The target was a DUF6883 domain-containing protein from Cytophagales.

Target sequence: MPGRENAIVEDSKIAGYLLNLQHPDGRSKAGFFLRAGFGLGQAEEFRELLLRQAMWHQVSKTEQTKFGTKYIIDGIVETPHHFSFNLRTVWMLGADSEQPKLVTAYPLTP

Starting nanobody, numbered sequentially along the chain: DVQLVESGGGLVNPGGSLRLSCAASGRTSSSSTMGWFRQAPGKEREFVVAIFSNGSIYDAVSLEGRFTISRDNAKNTVYLQINSLRPEDTAVYYCASDITITDDDGYDEYYVDYWGQGTLVTVSS

This is the structural model for those sequences.
């Protein structure tokens, strides 16, 4: 993924969506990440997990969109709590940007 | 954490107009993409319009330009002006913030980080 070393995970994506148990679309994802050890008190640890996953794994799929290039990265991550799972992260690189932004993340079923 | 509060919904006659407001509070940024979705009874929530941080507007083509979004950054508020109202515009209208718009094989996909509680618009038949 171009610009992976400059990738951004916005606070709204973490606190508002991925770790928000009340989010209508994201609550099942938040439930999983909480069981993996990531509540709102571990937001920075969670951000680092997402960024590290994008740094260390190959792009699984690239899609051109009218809003830029979408990158899908699948890879096994290991948490500090001896918990491993296959994580999908989805990133968007805008046409005039050098910094991919996280769109969503979720575990993959084995 | 961001909270979104919609207001301005109500009962209107066909051909009328309505202006919805959405006040944002909490940790807000003027650089956030904000917009409006709606959900008619028994239907899926659908995209109406968004305004990007740079002021660019992206609207649903099917709505024929009857929906106009504007933003007042000093008040952290977005507005939806709805003109030429039709019975099919009856829905709960939701404010949304921190919207990411992408597509999958030409079909728009929307990822919304913050939702409002909604305001009901009813157009009499």
């Amino acid at each position: 993924m171009p610009g992976r070393e400059n990738a951004i995970v916005e606070d709204s994506k973490i606190a508002g969506y991925l770790l928000n148990l009340q989010h209508p679309d994201g609550r099942s994802k938040a439930g999983f990440f909480l069981r993996a050890g990531f509540g709102l008190g571990q937001a920075e640890e969670f951000r680092e997990l997402l960024l590290r996953q994008a740094m260390w794994h190959q792009v699984s799929k690239t899609e051109q969109t009218k809003f830029g290039t979408k990158y899908i990265i699948d890879g096994i991550v290991e948490t500090p709590h001896h918990f491993s799972f296959n994580l999908r992260t989805v990133w968007m690189l805008g046409a005039d940007s050098e910094q991919p932004k996280l769109v969503t993340a979720y575990p993959l079923t084995p | 954490d961001v909270q979104l509060v919609e207001s301005g919904g109500g009962l209107v006659n066909p051909g009328g107009s309505l202006r919805l407001s959405c006040a944002a509070s909490g940790r807000t940024s003027s650089s956030s993409t904000m917009g409006w979705f709606r959900q008619a009874p028994g239907k899926e929530r659908e995209f109406v319009v968004a305004i990007f941080s740079n002021g660019s507007i992206y609207d649903a083509v099917s709505l024929e330009g009857r929906f106009t979004i504007s933003r007042d950054n000093a008040k952290n508020t977005v507005y939806l002006q709805i003109n030429s109202l039709r019975p099919e515009d009856t829905a709960v209208y939701y404010c949304a913030s921190d919207i990411t718009i992408t597509d999958d094989d030409g079909y728009d996909e929307y990822y919304v980080d913050y939702w409002g509680q909604g305001t009901l618009v009813t157009v009499s038949s």

All structures and changes in binding described here came from computation, and none was measured.

## Candidate 1: V112R

V112R underperformed the starting design by a wide margin in silico. In the binder's CDR3 loop, V112 had hydrogen-bonded through its backbone to target H23, but with arginine no reliable complex was predicted. Arginine has the same backbone groups, so its long, charged side chain was the likely problem.

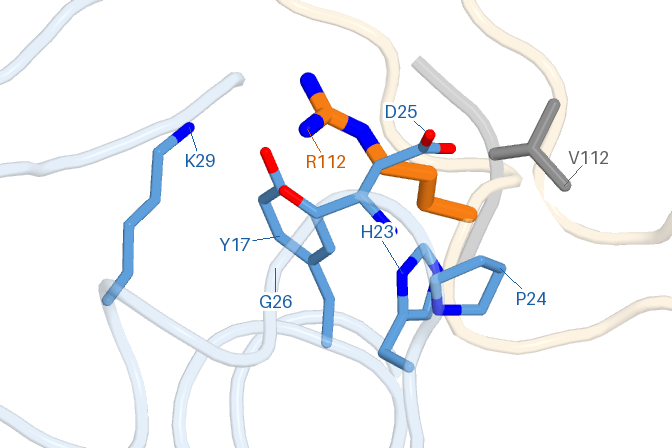
V112R overlaid on the earlier pose near target H23, P24 and D25, with the old side chain gray, the new one orange and target residues blue. Each close-up shows one of several predicted models, with close polar atoms joined by dashes; the text follows the consensus of the predictions, so the two can differ.

## Candidate 2: Y111L

Y111L was far inferior by the score. The CDR3 tyrosine had rested against target strand residues V103 and T104, whereas the leucine variant could not be placed with confidence. Hydrophobic character alone apparently did not replace the ring.

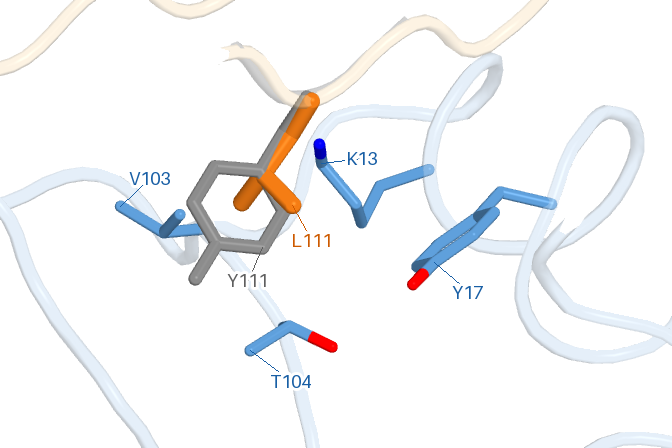
Y111L superimposed on the earlier pose beside target V103 and T104.

## Candidate 3: D98N

D98N outperformed the incumbent in silico and replaced it. In CDR3, D98 had touched and hydrogen-bonded to target S12 while lying near the negatively charged target E10. Asparagine, similar in shape but neutral, preserved the S12 interactions, so the gain probably came from relieving charge repulsion.

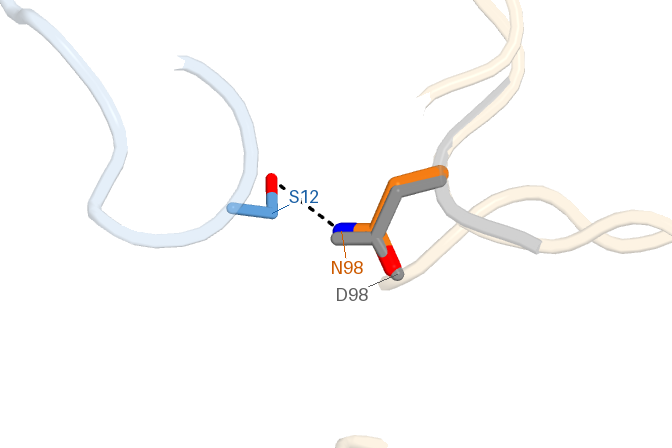
D98N next to target S12.

## Candidate 4: Y58T

Y58T fell far below the incumbent by the score. From CDR2, Y58 had hydrogen-bonded to target K66 and leaned on F67; with threonine, the pose became uncertain. Threonine also carries a hydroxyl, but was presumably too short to reach this target loop.

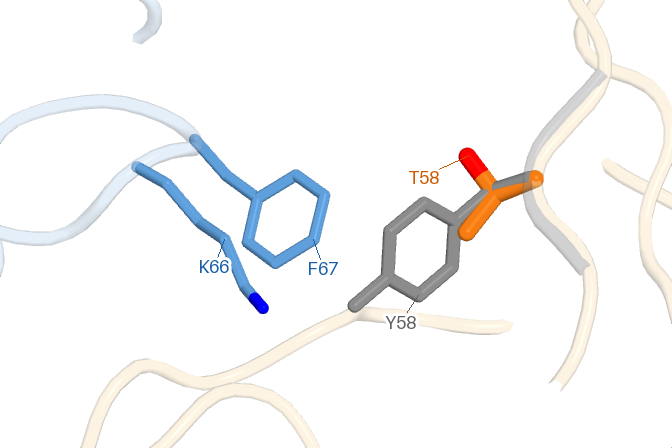
Y58T mapped onto the earlier pose near target K66 and F67.

## Candidate 5: Y111N

In silico, Y111N underperformed severely. Tyrosine's contact with target V103 and T104 gave way to a complex with no dependable orientation. A small polar amide probably covered this surface poorly.

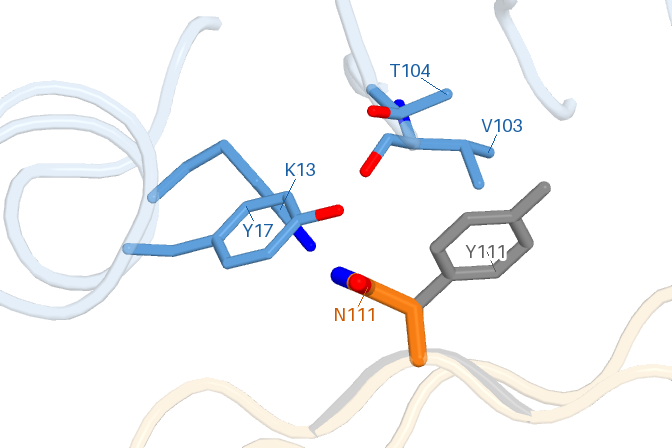
Y111N overlaid on the earlier pose by target V103 and T104.

## Candidate 6: Y111W

Y111W was also greatly inferior by the score. Tryptophan kept an aromatic ring at the position facing target V103 and T104, yet yielded no trustworthy pose. Together with the leucine and asparagine results, this suggested a need for tyrosine's particular shape or hydroxyl.

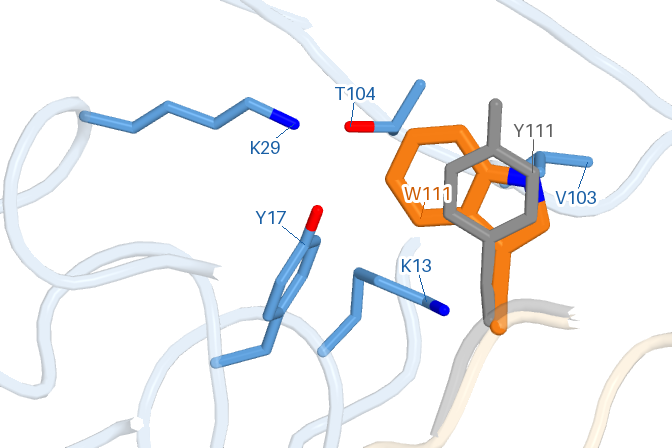
Y111W placed on the earlier pose among target Y17, K29, V103 and T104.

## Candidate 7: I101N

I101N underperformed heavily in silico. The CDR3 isoleucine had lain against target F67, and the asparagine variant lacked a credible docking arrangement. A phenyl ring offers an amide little to compensate for shedding water, which may explain the loss.

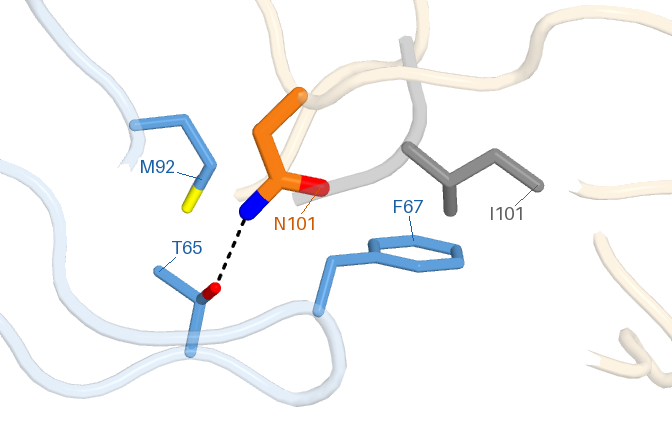
I101N near target T65, F67 and M92.

## Candidate 8: T100H

By the score, T100H was much inferior to the incumbent. T100 in CDR3 had nestled against target V103, but histidine left the binding mode unresolved. Its ring may have fitted badly in a space suited to a compact, branched side chain.

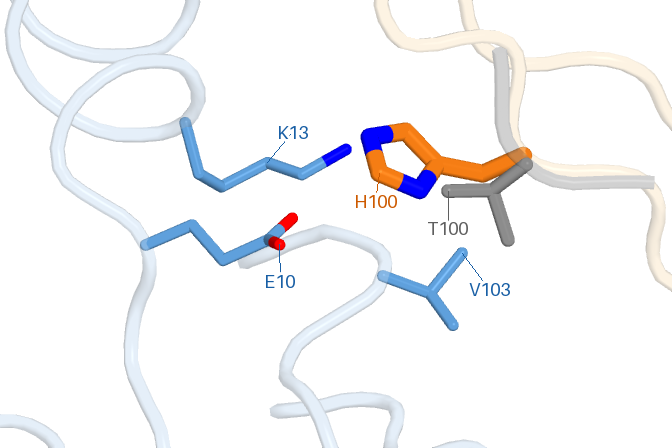
T100H superimposed on the earlier pose near target E10, K13 and V103.

## Candidate 9: D103E

D103E outperformed the incumbent in silico and was carried forward alongside D98N. The CDR3 aspartate had touched target T65 and made a backbone hydrogen bond to K70, but sat near the like-charged target E63.

Glutamate kept the T65 and K70 interactions and was clear of E63. It also reached target K66 and F67, forming a salt bridge with K66 and a hydrogen bond to that residue's backbone. Next door, binder D104 gained a salt bridge with target K70. One extra methylene seemed to move the charge into more favorable surroundings.

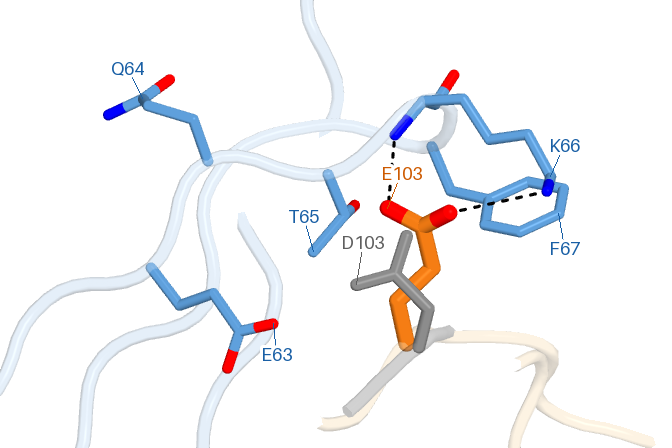
D103E beside target E63, T65, K66 and F67.

## Candidate 10: E103G

E103G was inferior by the score, so glutamate stayed. Glycine gave up the K66 salt bridge, the packing along target T65 to F67 and the bond to K70, leaving a backbone-to-backbone hydrogen bond with K66.

Binder D104 lost its salt bridge to target K70, along with its unfavorable proximity to E63, and binder D105 lost a backbone bond to E63. New contacts from binder F52, T102 and W115 to target F67, K70 and H23, respectively, apparently did not compensate.

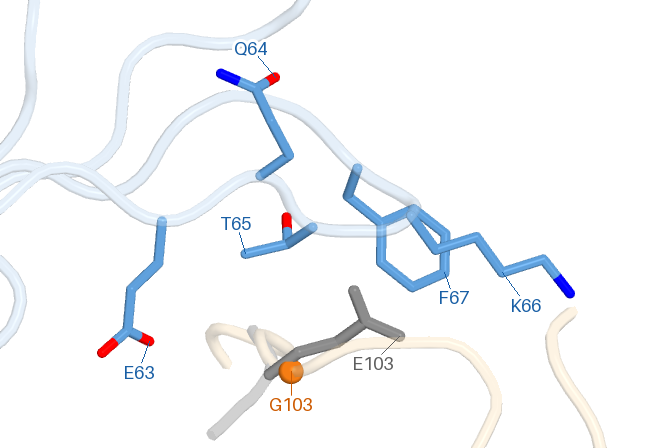
E103G alongside target T65, K66 and F67.

## Candidate 11: E103R

E103R underperformed drastically in silico. Where glutamate had paired with target K66, arginine produced no convincing complex. Reversing the charge near target K66 and K70 plausibly turned attraction into repulsion, which would explain why it fared worse than glycine.

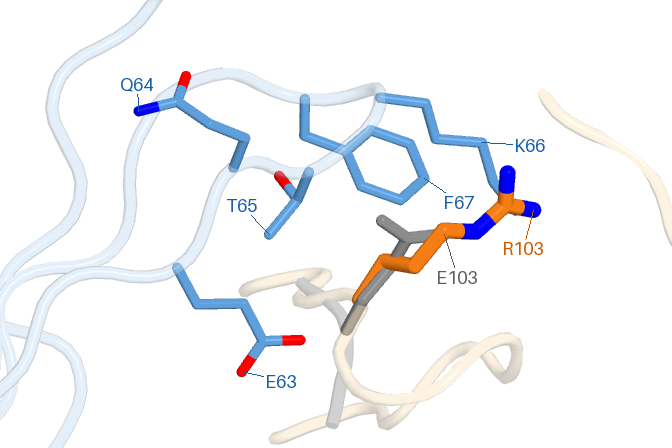
E103R overlaid on the earlier pose near target E63, T65 and K66.

## Candidate 12: Y114A

Y114A proved far inferior by the score. This CDR3 tyrosine had covered target helix residues S12 and G16, and trimming it to alanine left the pose in doubt. Glycine exposes a flat patch of helix, which a ring can probably cover much better than a methyl group.

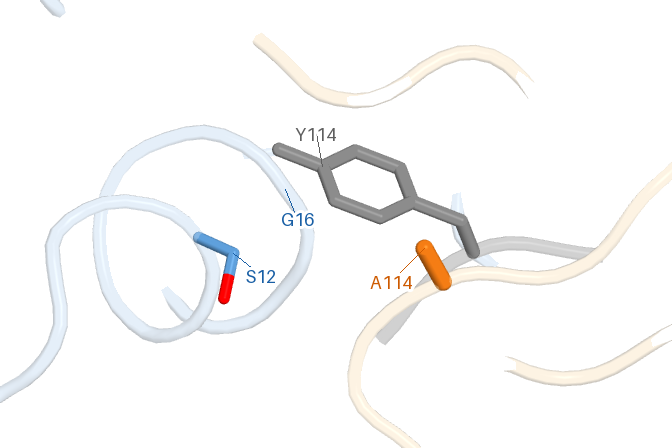
Y114A opposite target S12 and G16.

## Candidate 13: Y111R

The Y111R substitution underperformed sharply in silico. Tyrosine's fit against target V103 and T104 was lost, with no reliable arrangement in its place. Arginine has length but a different shape, and its charge may have been unwelcome near target K13.

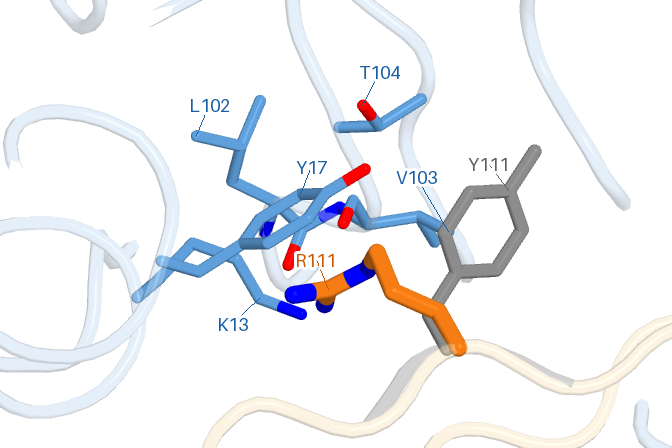
Y111R mapped onto the earlier pose near target K13, Y17, V103 and T104.

## Candidate 14: I101H

I101H was inferior by a large margin in the score. Histidine might in principle stack on target F67, which isoleucine had touched, but the prediction settled on no clear pose. As with asparagine, a more polar side chain seemed a poor partner for this ring.

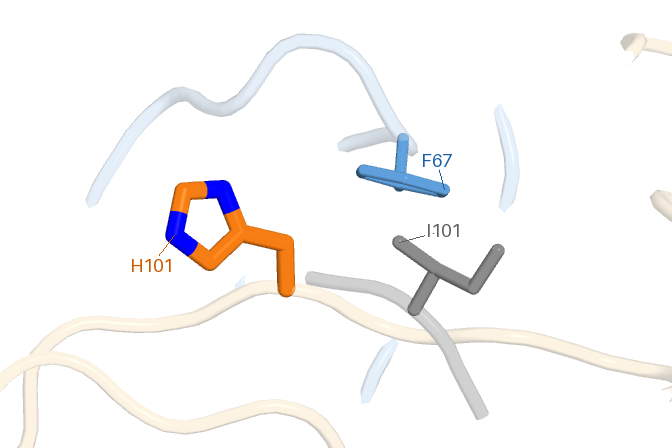
I101H facing target F67.

## Candidate 15: T100P

In silico, T100P greatly underperformed the incumbent. Threonine had contacted target V103, whereas the proline variant could not be docked with confidence. Proline restricts the backbone and may have distorted CDR3; like histidine, it also lacks threonine's branch and hydroxyl.

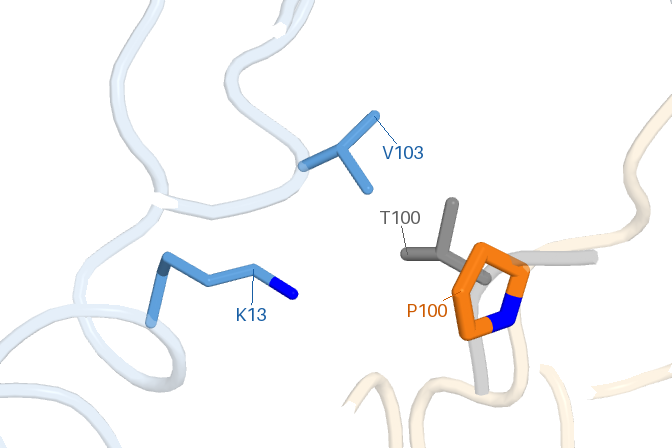
T100P placed on the earlier pose near target K13 and V103.

## Candidate 16: D113W

D113W was markedly inferior by the score, far below the incumbent. D113 in CDR3 had fitted against target S12, K13 and Y17, with a salt bridge to K13 and hydrogen bonds to S12 and the K13 backbone. Its own backbone had bonded to target H23.

Tryptophan gave no dependable complex. Although it removed a negative charge near target E10, the added bulk and lost polar network probably mattered much more.

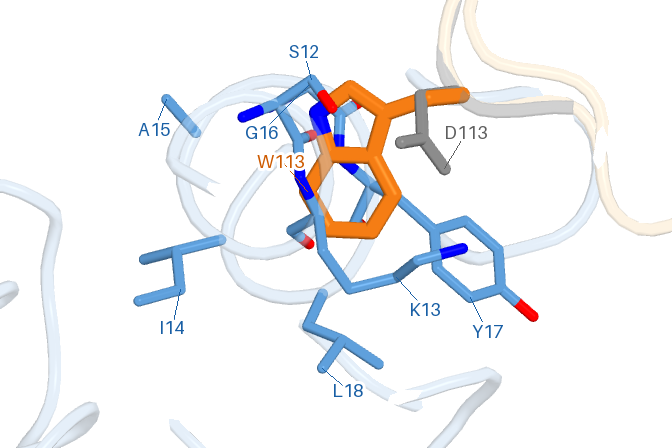
D113W overlaid on the earlier pose by target S12, K13, G16 and Y17.

## Candidate 17: Y111I

Y111I underperformed in silico, though less severely than the other substitutions at this position. Isoleucine touched target Y17 instead of V103 and T104. Binder R27 gained a salt bridge to target D11 and binder T100 a hydrogen bond to target K13, while binder T102 lost contact with target M92.

This rearrangement again suggested that tyrosine fitted best. The contacts did not explain why isoleucine was better tolerated than leucine.

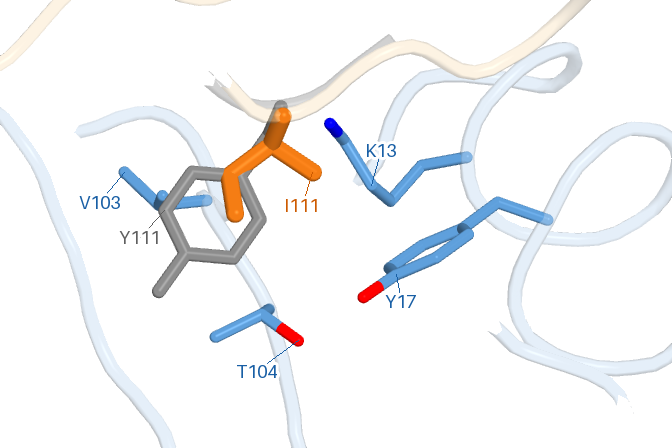
Y111I among target K13, Y17, V103 and T104.

## Candidate 18: Y114N

By the score, Y114N was far inferior. Asparagine scarcely reached target S12 and G16, which tyrosine had covered. Elsewhere, binder N98 lost its packing against target S12, D104 its salt bridge to K70, and D105 its backbone bond to E63. As with alanine, removing the ring seemed to unsettle more than the immediate site.

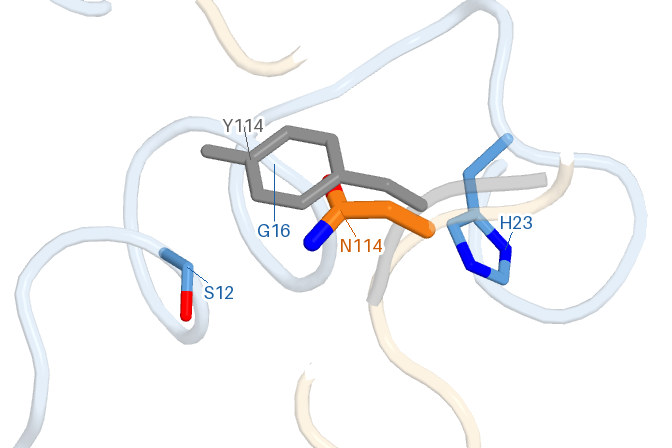
Y114N near target S12, G16 and H23.

## The resulting design and the target's preferences

The best design was D98N+D103E. It far outperformed the starting nanobody in silico, and its interface was predicted with confidence.

Final sequence: DVQLVESGGGLVNPGGSLRLSCAASGRTSSSSTMGWFRQAPGKEREFVVAIFSNGSIYDAVSLEGRFTISRDNAKNTVYLQINSLRPEDTAVYYCASNITITEDDGYDEYYVDYWGQGTLVTVSS

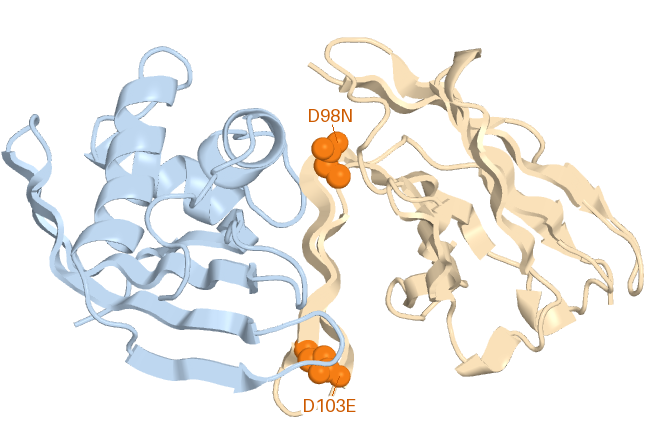
The whole final complex, with the target pale blue, the binder pale orange and the substituted side chains N98 and E103 as orange spheres.

The predictions favored an interface carried mainly by CDR3, supported by Y58 in CDR2. Packing was best served by tyrosine at binder positions 58 (target K66 and F67), 111 (V103 and T104) and 114 (S12 and G16). Nonpolar I101 suited target F67, compact T100 suited target V103, and valine was preferred to arginine at binder position 112.

Charge preferences were local. The predictions favored neutral asparagine at binder position 98 near target E10, aspartate at 113 against target K13, and glutamate at 103, long enough to reach target K66. Binder T102, D104, D105, D108 and framework W115 also made contacts, but were never varied.

The results argued against replacing the interface tyrosines, making binder position 101 polar, or putting histidine or proline at 100, glycine at 103, arginine at 103 or 112, or tryptophan at 113. Overall, the predictions favored preserving the existing packing and making small adjustments that kept acidic side chains away from the target's glutamates and close to its lysines.